Biochemist: Our starting design is an 84-residue minibinder against the Fe2OG dioxygenase domain of BP3529, a PKHD-type hydroxylase from Bordetella pertussis.

The target sequence is: KIFPPLFNRYEGGEAFGYHVDNALRPVPGTAERVRTDLSATLFFSEPDSYDGGELVVDDTYGPRTVKLPAGHMVLYPGTSLHKVTPVTRGARISAFFWLQS

The starting binder is: QNFGEFGEGERKAKMFGRELLRALKKAKNKSREEQAKVALRVFRKYGWKAFIKREGKEIYLVVEDPEGELVYFNIKQLVRIFVN

In silico complex, binder last:
């Protein structure tokens, strides 16, 4: 199962703090949550078109920094802590998918 | 669950994202209605049940997730993400 993605644009010093994608996420207008098994980030911006905006995924093996070419995707467990560092030049466009078996 | 069961899903998600970006960029100077139709076509091509809903001045692409819940995408905001 692929859930409709969350599309994001980060610019002008924007950042996203560490968080865990819940195995269940809130459904608008209800308290019910959607279960997820994997998280995925699809990059739409070329890495040289912006500064910062690294995806940092911190799991049991320590933090990993990911900044992929446009059209590339990284998969990581939905229980992983992750953040996006501040975007200080240009814009980071991405889609954030939840995948459930 | 191993990543093998997600392999086709990953490939489709990448193709979907690339195609949506390309389609919205091509439609950047079109009306919001045309932009919504373009986005709808891409979402439906990749297997989502979806429709366009108008509320006042706003146009939404409404997409049904795998559990039957509705996700709303405001077309103006969606285009702004990809095209400024």
């Amino acid at each position: 199962k692929i859930f409709p993605p969350l599309f994001n644009r980060y610019e002008g010093g924007e950042a996203f703090g560490y968080h865990v994608d819940n195995a269940l996420r809130p459904v608008p207008g209800t308290a019910e949550r959607v279960r997820t098994d994997l998280s995925a980030t699809l990059f739409f911006s070329e890495p040289d078109s912006y500064d910062g905006g690294e995806l940092v995924v911190d799991d049991t093996y320590g933090p990993r920094t990911v900044k992929l070419p446009a059209g590339h995707m990284v998969l990581y467990p939905g229980t992983s802590l992750h953040k996006v560092t501040p975007v200080t030049r240009g814009a980071r466009i991405s889609a954030f998918f939840w995948l459930q078996s | 669950q191993n990543f093998g069961e997600f392999g086709e899903g990953e490939r489709k998600a990448k193709m979907f994202g690339r195609e949506l970006l390309r389609a919205l960029k091509k439609a950047k100077n079109k009306s919001r209605e045309e932009q919504a139709k373009v986005a709808l076509r891409v979402f439906r091509k990749y297997g989502w049940k979806a429709f366009i809903k108008r509320e006042g001045k706003e146009i939404y692409l409404v997409v049904e997730d795998p559990e039957g819940e509705l996700v709303y995408f405001n077309i103006k905001q969606l285009v702004r993400i990809f095209v400024n």

How does it sit?

Structural biologist: All the structures and binding effects here are model predictions, so experiments might show something different. The binder's first helix lies across target Leu38, Phe44, Met73, Leu75 and Phe97. Its loops and strands meet the target's N-terminal stretch, Lys1 to Pro4, while side chains from all three helices gather around target Phe7. Each step edits the best binder so far, which we call the parent sequence.

Biochemist: The first step is Gly17 to Ser, in helix 1, where the glycine only grazes target Leu42 and Phe44. What's the predicted effect on binding?

Structural biologist: Neutral. Serine rests against both residues, while binder Phe16 and Phe43 lose touch with target Phe7. The gains and losses may cancel, and the parent sequence keeps glycine.

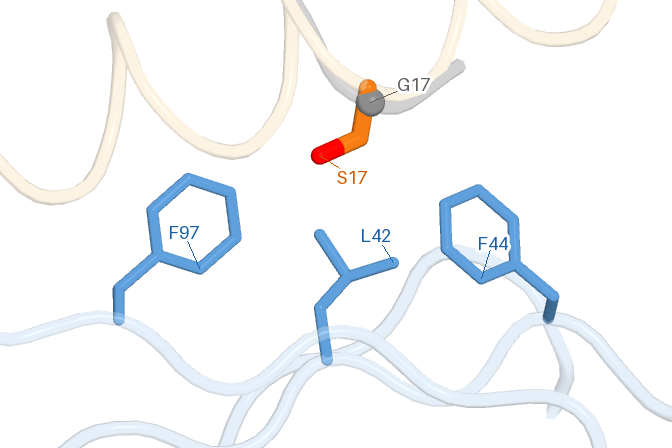
Gly17 to Ser is shown near target Leu42, Phe44 and Phe97, with the old residue gray, the new one orange and the target's residues blue. Dashes in these pictures mark polar contacts in a single prediction; a bond that most other predictions lack is treated as absent in the text.

Biochemist: Binder Leu21, a turn along, leans on target Phe44. Could you check whether Leu21 to Lys is predicted to make a stronger partner than the parent sequence?

Structural biologist: No, a weaker one, so leucine stays. The variant has no reliable placement on the target. A charged side chain is probably a poor substitute for leucine against an aromatic ring.

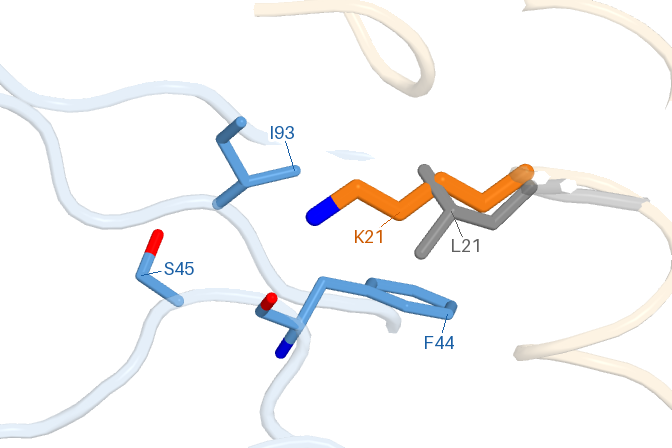
Leu21 to Lys is overlaid on the parent sequence's pose, beside target Phe44, Ser45 and Ile93.

Biochemist: Glu67, in a binder loop, touches target Phe3. Tell me plainly whether Glu67 to Tyr helps or harms predicted binding.

Structural biologist: Neither, really. Tyrosine keeps target Phe3, reaches target Val27, Pro28 and Val34, and hydrogen-bonds to target Lys1 and Gln100. The contacts don't explain why this brings no benefit, and the edit is dropped.

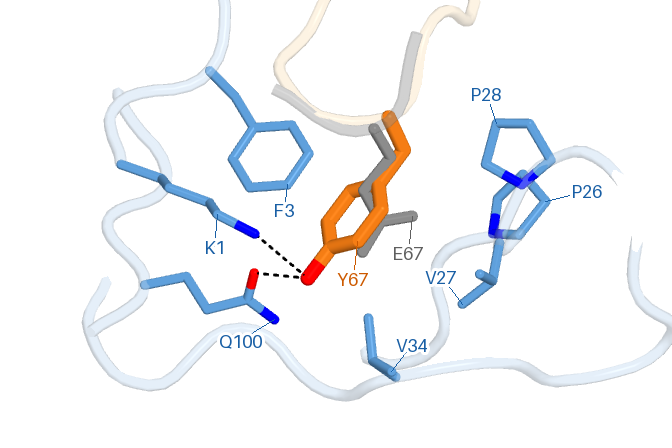
Glu67 to Tyr is shown with target Lys1, Phe3, Val27, Pro28, Val34 and Gln100.

Biochemist: In helix 3, binder Phe82 sits against target Phe7, Phe44 and Ile93. Does Phe82 to Leu hurt modelled binding?

Structural biologist: No, it helps, and the edit joins the parent sequence. Leucine keeps both target phenylalanines and gives up Ile93, while binder Asn84 gains a backbone hydrogen bond to target Arg9. A smaller hydrophobic side chain may let the binder's end settle closer.

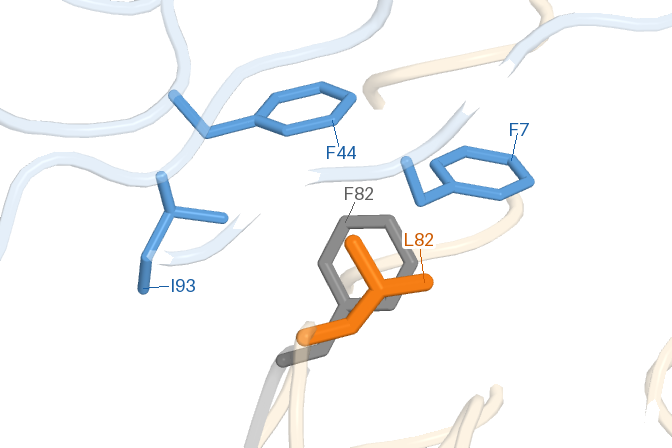
Phe82 to Leu is shown with target Phe7, Phe44 and Ile93.

Biochemist: Binder Pro66 lies in a loop against target Lys1, Ile2 and Phe3. Is Pro66 to Ser predicted to improve on the parent sequence?

Structural biologist: No, it is a large setback, and proline stays. No trustworthy bound arrangement emerges. Proline offers a nonpolar ring and restrains the backbone, so serine may cost both packing and loop shape.

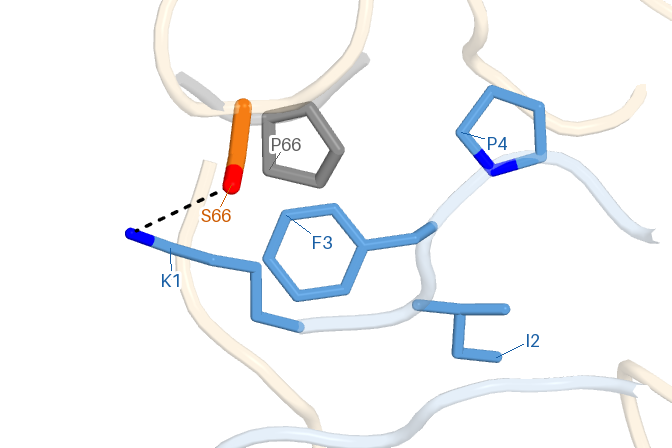
Pro66 to Ser is shown with target Lys1, Ile2, Phe3 and Pro4.

Biochemist: Binder Gly17 still just brushes target Leu42 and Phe44. How does Gly17 to Leu fare against the parent sequence in the predictions?

Structural biologist: It fares far worse and is set aside. The binder can't be placed with confidence, so I can only infer crowding: the helix seems to pass close enough to the target to admit serine but not leucine.

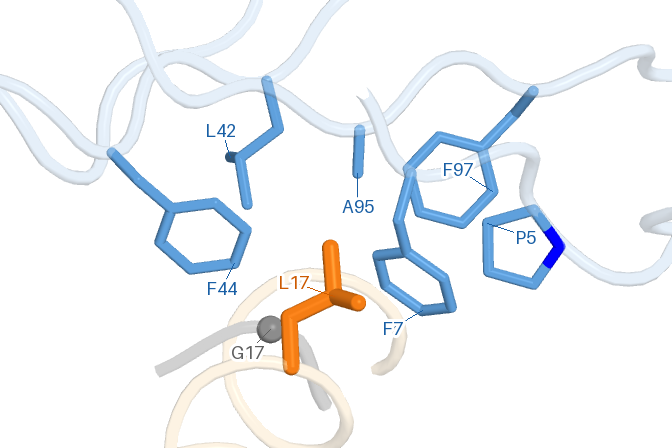
Gly17 to Leu is shown among target Pro5, Phe7, Leu42, Phe44, Ala95 and Phe97.

Biochemist: The next step repeats Glu67 to Tyr, now with Leu82 in the binder. The glutamate still touches target Phe3. What's the computed effect?

Structural biologist: Neutral, so glutamate remains. Tyrosine again meets target Phe3 and hydrogen-bonds to target Gln100, but its other target partners are now Leu24 and Arg25. Those changing neighbours suggest that the ring has no well-defined pocket.

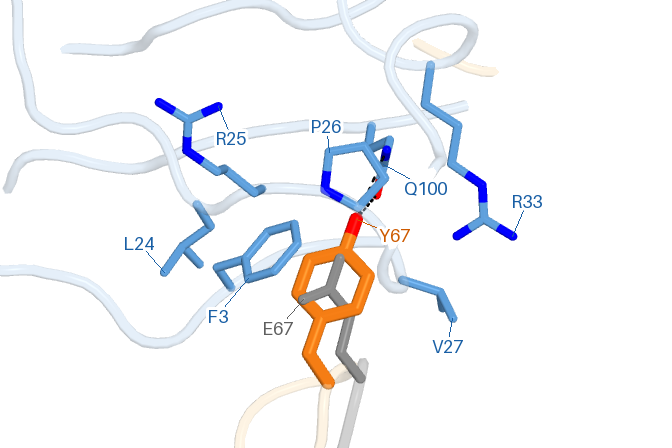
Glu67 to Tyr is shown with target Phe3, Leu24, Arg25 and Gln100.

Biochemist: Binder Glu10, in helix 1, lies on target Met73 and Leu75. Is Glu10 to Ala expected to give the target a stronger partner?

Structural biologist: Yes, a far stronger one in the prediction, and the edit is carried forward. Alanine keeps only target Leu75. Along the helix, binder Ala13 trades target Met73 for Ile2, and binder Arg18 hydrogen-bonds to the backbone of target Gly71. The likely gain is removing a charge from a greasy patch, since a carboxylate pays to shed water and finds no partner there.

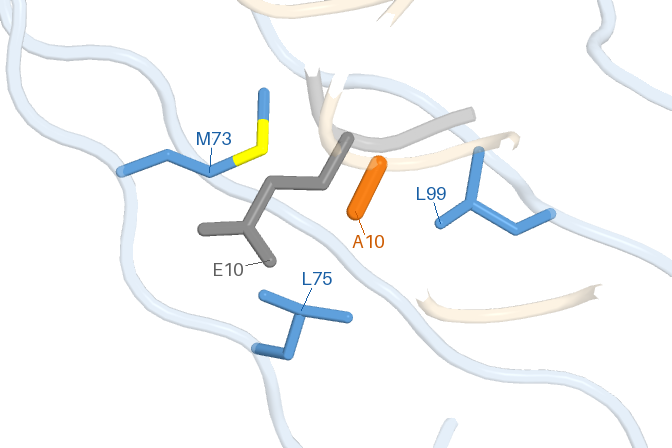
Glu10 to Ala is shown with target Met73, Leu75 and Leu99.

Biochemist: On the same helix face, binder Ala13 touches target Ile2 and Phe97. Plainly, does Ala13 to Phe help or harm predicted binding?

Structural biologist: It harms it greatly, so alanine stays. The ring adds target Pro5, Leu42 and Met73, but the binder shifts. Its Phe6 loses target Asp37 and Gln100, and its Phe16 loses target Phe97. The ring probably needs more room than this spot offers.

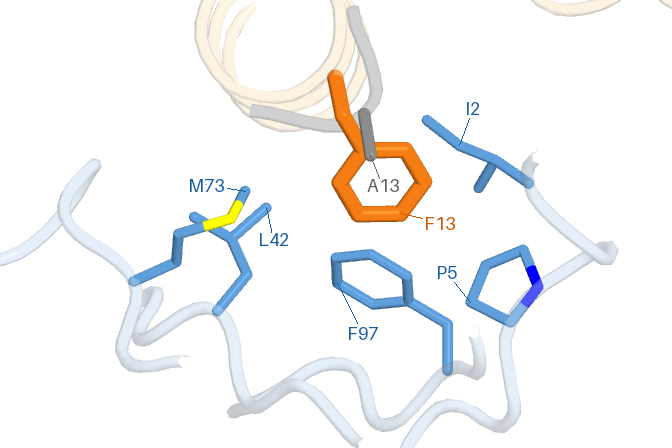
Ala13 to Phe is shown among target Ile2, Pro5, Leu42, Met73 and Phe97.

Biochemist: Back to binder Leu21, which rests on target Phe44. Does Leu21 to Ala hurt computed binding?

Structural biologist: Yes, it hurts badly, and the edit is dropped. There is no dependable pose to inspect, but alanine is presumably too short to cover the ring. Together with the lysine result, this suggests the position needs both reach and hydrophobicity.

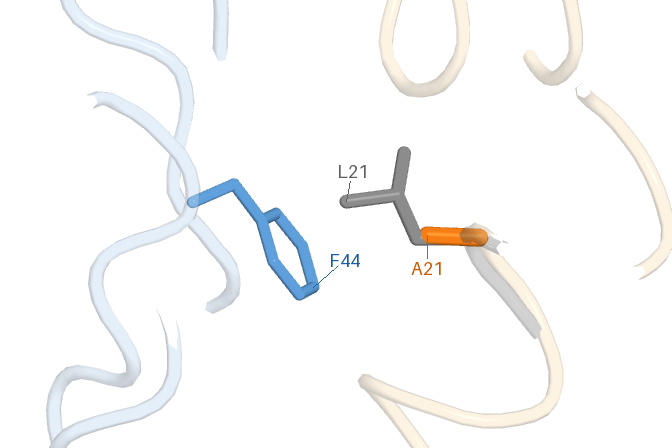
Leu21 to Ala is overlaid on the parent sequence's pose, beside target Phe44.

Biochemist: Binder Gly9, in helix 1, hardly reaches target Ile2. Would Gly9 to Asp be a predicted improvement on the parent sequence?

Structural biologist: Yes, an improvement, and it is kept. Aspartate lies against target Ile2 and hydrogen-bonds to the backbone of target Lys1. Binder Phe3 also gains target Leu75, Tyr76 and Pro77. The new bond may anchor the target's N-terminal stretch, and replacing flexible glycine may steady the helix.

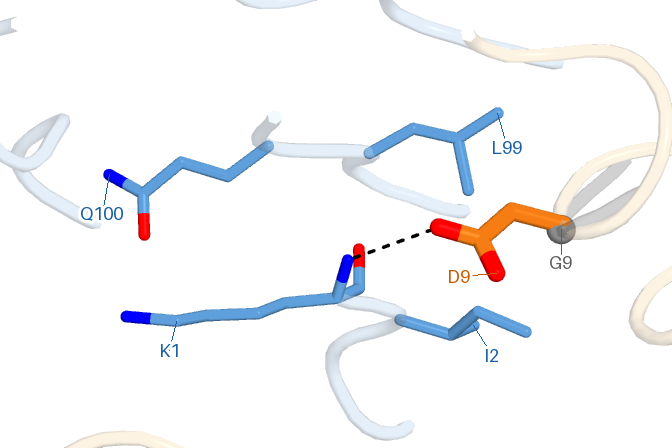
Gly9 to Asp is shown with target Lys1, Ile2, Leu99 and Gln100.

Biochemist: Binder Leu82 contacts target Phe7 and Phe44. How is Leu82 to Trp predicted to fare?

Structural biologist: It fares worse than the parent sequence, which keeps leucine. Tryptophan holds both contacts and reaches target Ile93, as phenylalanine does. Both aromatic residues trail leucine, so the extra bulk seems to fit less comfortably.

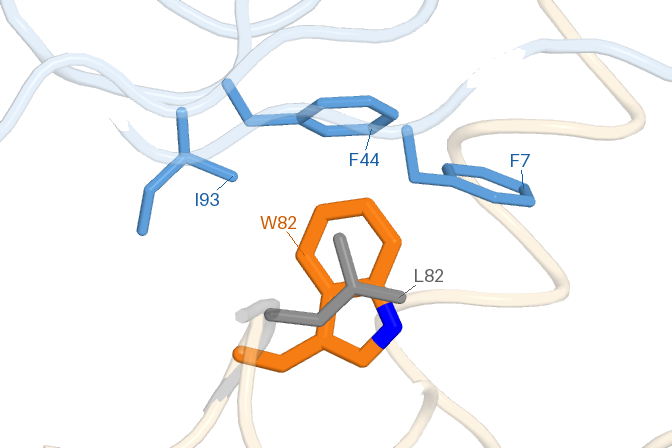
Leu82 to Trp is shown with target Phe7, Phe44 and Ile93.

Biochemist: In helix 1, binder Lys14 lies along target Met73. What's the modelled effect of Lys14 to Arg on binding?

Structural biologist: Neutral, and lysine stays. Arginine keeps that contact, though binder Arg18 loses its hydrogen bond to target Gly71. Either long side chain can probably lay its nonpolar stem against the methionine.

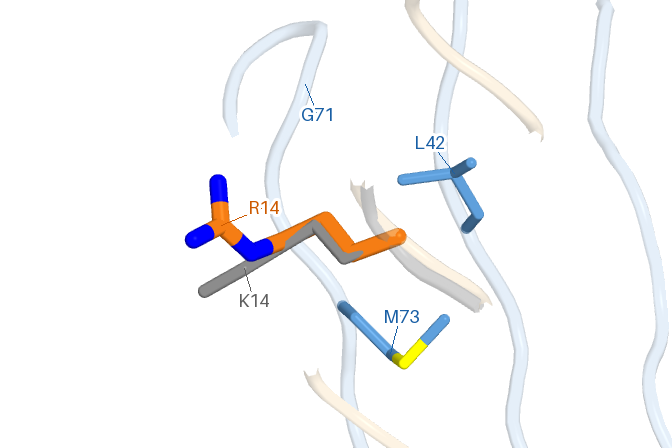
Lys14 to Arg is shown with target Leu42, Gly71 and Met73.

Biochemist: Binder Phe16, also in helix 1, meets target Pro5 and Phe97. Could you check whether Phe16 to Leu makes a stronger predicted partner?

Structural biologist: No, a far weaker one, so it isn't kept. Leucine only skims target Pro5 and loses Phe97, and the hydrogen bond from binder Arg18 to target Gly71 goes too. Leucine apparently lacks the reach and flat face needed here.

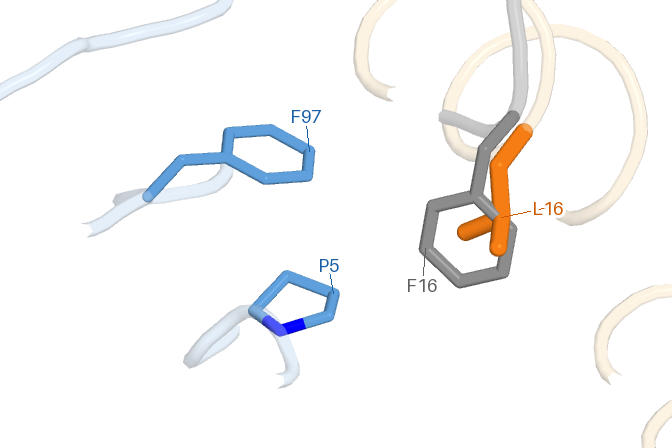
Phe16 to Leu is shown with target Pro5 and Phe97.

Biochemist: Binder Ile81, in helix 3, touches target Phe7 and Asn8 and makes a backbone hydrogen bond to target Arg9. Does Ile81 to Asp help or harm expected binding?

Structural biologist: Neither, really, and isoleucine remains. Aspartate gives up target Phe7 and Asn8, but keeps the backbone bond and sits against Arg9. Attraction between opposite charges may offset the lost packing.

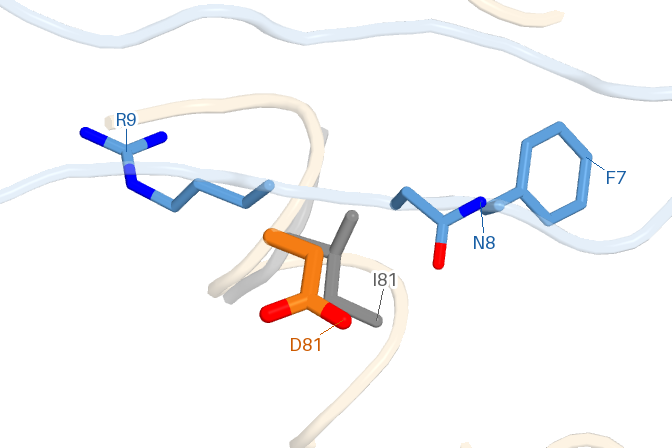
Ile81 to Asp is shown with target Phe7, Asn8 and Arg9.

Biochemist: Ala13 to Phe comes up again, now with Asp9 in the binder and the alanine still against target Ile2 and Phe97. Does it hurt predicted binding?

Structural biologist: Yes, severely, so alanine stays. The ring adds target Pro5, Leu42, Met73 and Ala95, but binder Phe3 loses target Tyr76 and Pro77, and binder Phe6 loses target Thr36. Again, bulk here seems to loosen the binder's N-terminal end.

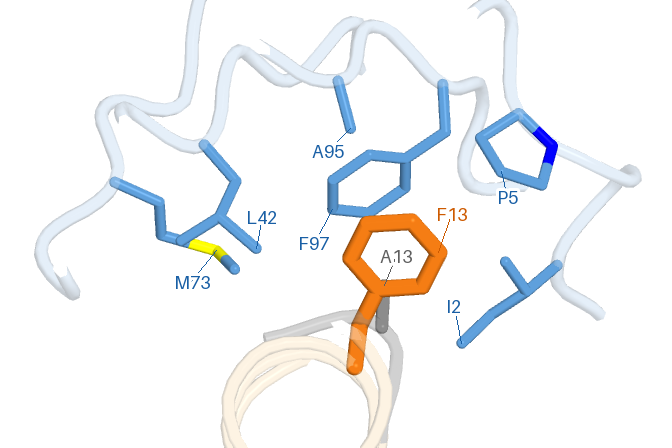
Ala13 to Phe is shown among target Ile2, Pro5, Leu42, Met73, Ala95 and Phe97.

Biochemist: With binder Phe16 resting on target Pro5 and Phe97, is Phe16 to Trp predicted to be an improvement?

Structural biologist: No, it falls far behind the parent sequence and is dropped. Tryptophan keeps both contacts and adds target Phe7, while binder Trp48 loses its hydrogen bond to the backbone of target Ile2. The larger ring may disturb its surroundings, though the contacts hardly explain so large a loss.

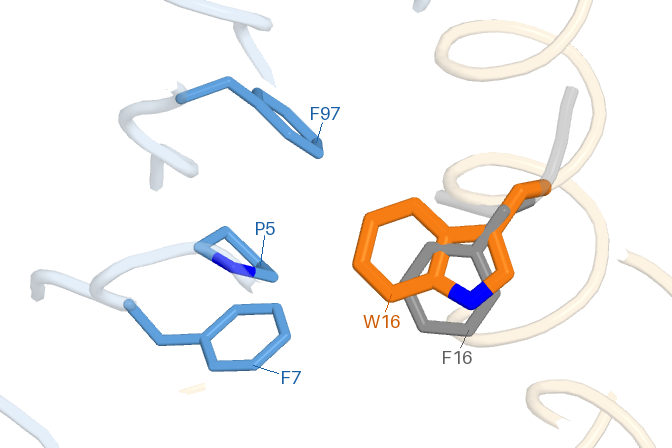
Phe16 to Trp is shown with target Pro5, Phe7 and Phe97.

Biochemist: Binder Pro66 still lies against target Lys1, Ile2 and Phe3. How does Pro66 to Leu fare in the predictions?

Structural biologist: It fares worse, and the parent sequence stands. Leucine keeps those contacts and adds target Gln100, so lost contact doesn't explain it. With serine also unfavorable, I infer that proline's hold on the loop's shape matters.

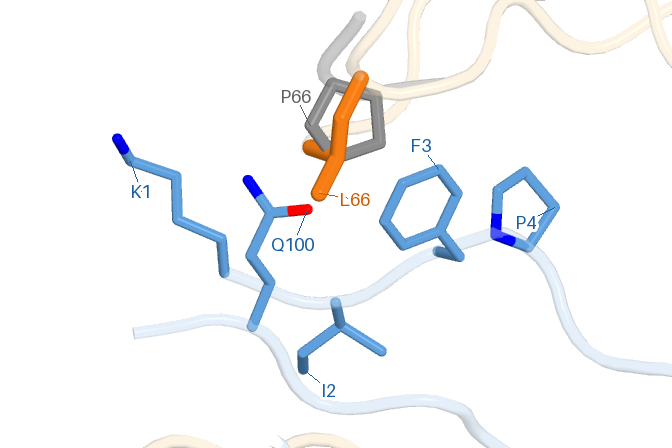
Pro66 to Leu is shown with target Lys1, Ile2, Phe3, Pro4 and Gln100.

Biochemist: Which design comes out best overall?

Structural biologist: The one carrying Phe82 to Leu, Glu10 to Ala and Gly9 to Asp. It is predicted to bind far better than the start, and its interface is modelled with confidence.

Its sequence is: QNFGEFGEDARKAKMFGRELLRALKKAKNKSREEQAKVALRVFRKYGWKAFIKREGKEIYLVVEDPEGELVYFNIKQLVRILVN

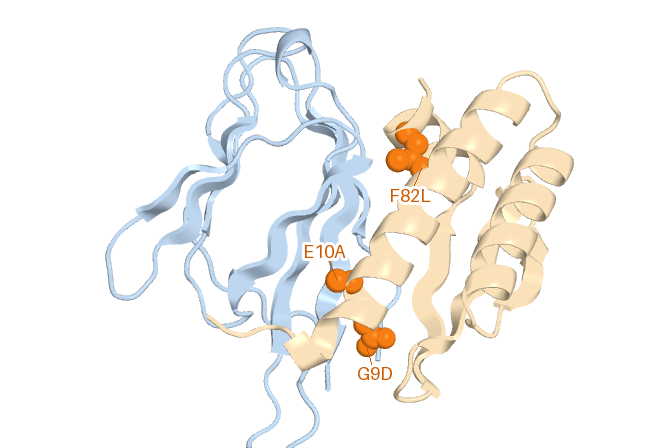
The final complex is shown with the target pale blue, the binder pale orange and the side chains that differ from the start as orange spheres.

Biochemist: So what does this target want from a binder?

Structural biologist: The predictions favor a closely fitted, mostly hydrophobic helix face. On the binder, that means phenylalanine at 16 against target Pro5 and Phe97, and leucine at 21 against target Phe44. Small residues belong alongside them: alanine at 10 and 13, and glycine or serine at 17. Aspartate at 9 suits the backbone of target Lys1, proline at 66 suits the same N-terminal stretch, and leucine at 82 suits target Phe7 and Phe44. Binder Phe3, Phe6 and Trp48 also make broad contact, though no step tests them.

The predictions disfavor glutamate at binder position 10, bulk at 13 or 17, aromatic rings at 82, a short or charged residue at 21, and replacing Phe16 or Pro66. Positions 14, 67 and 81 tolerate the edits tried, without gain. Touching more of this target is a poor guide on its own, since the predictions favor side chains that match the space and chemistry available.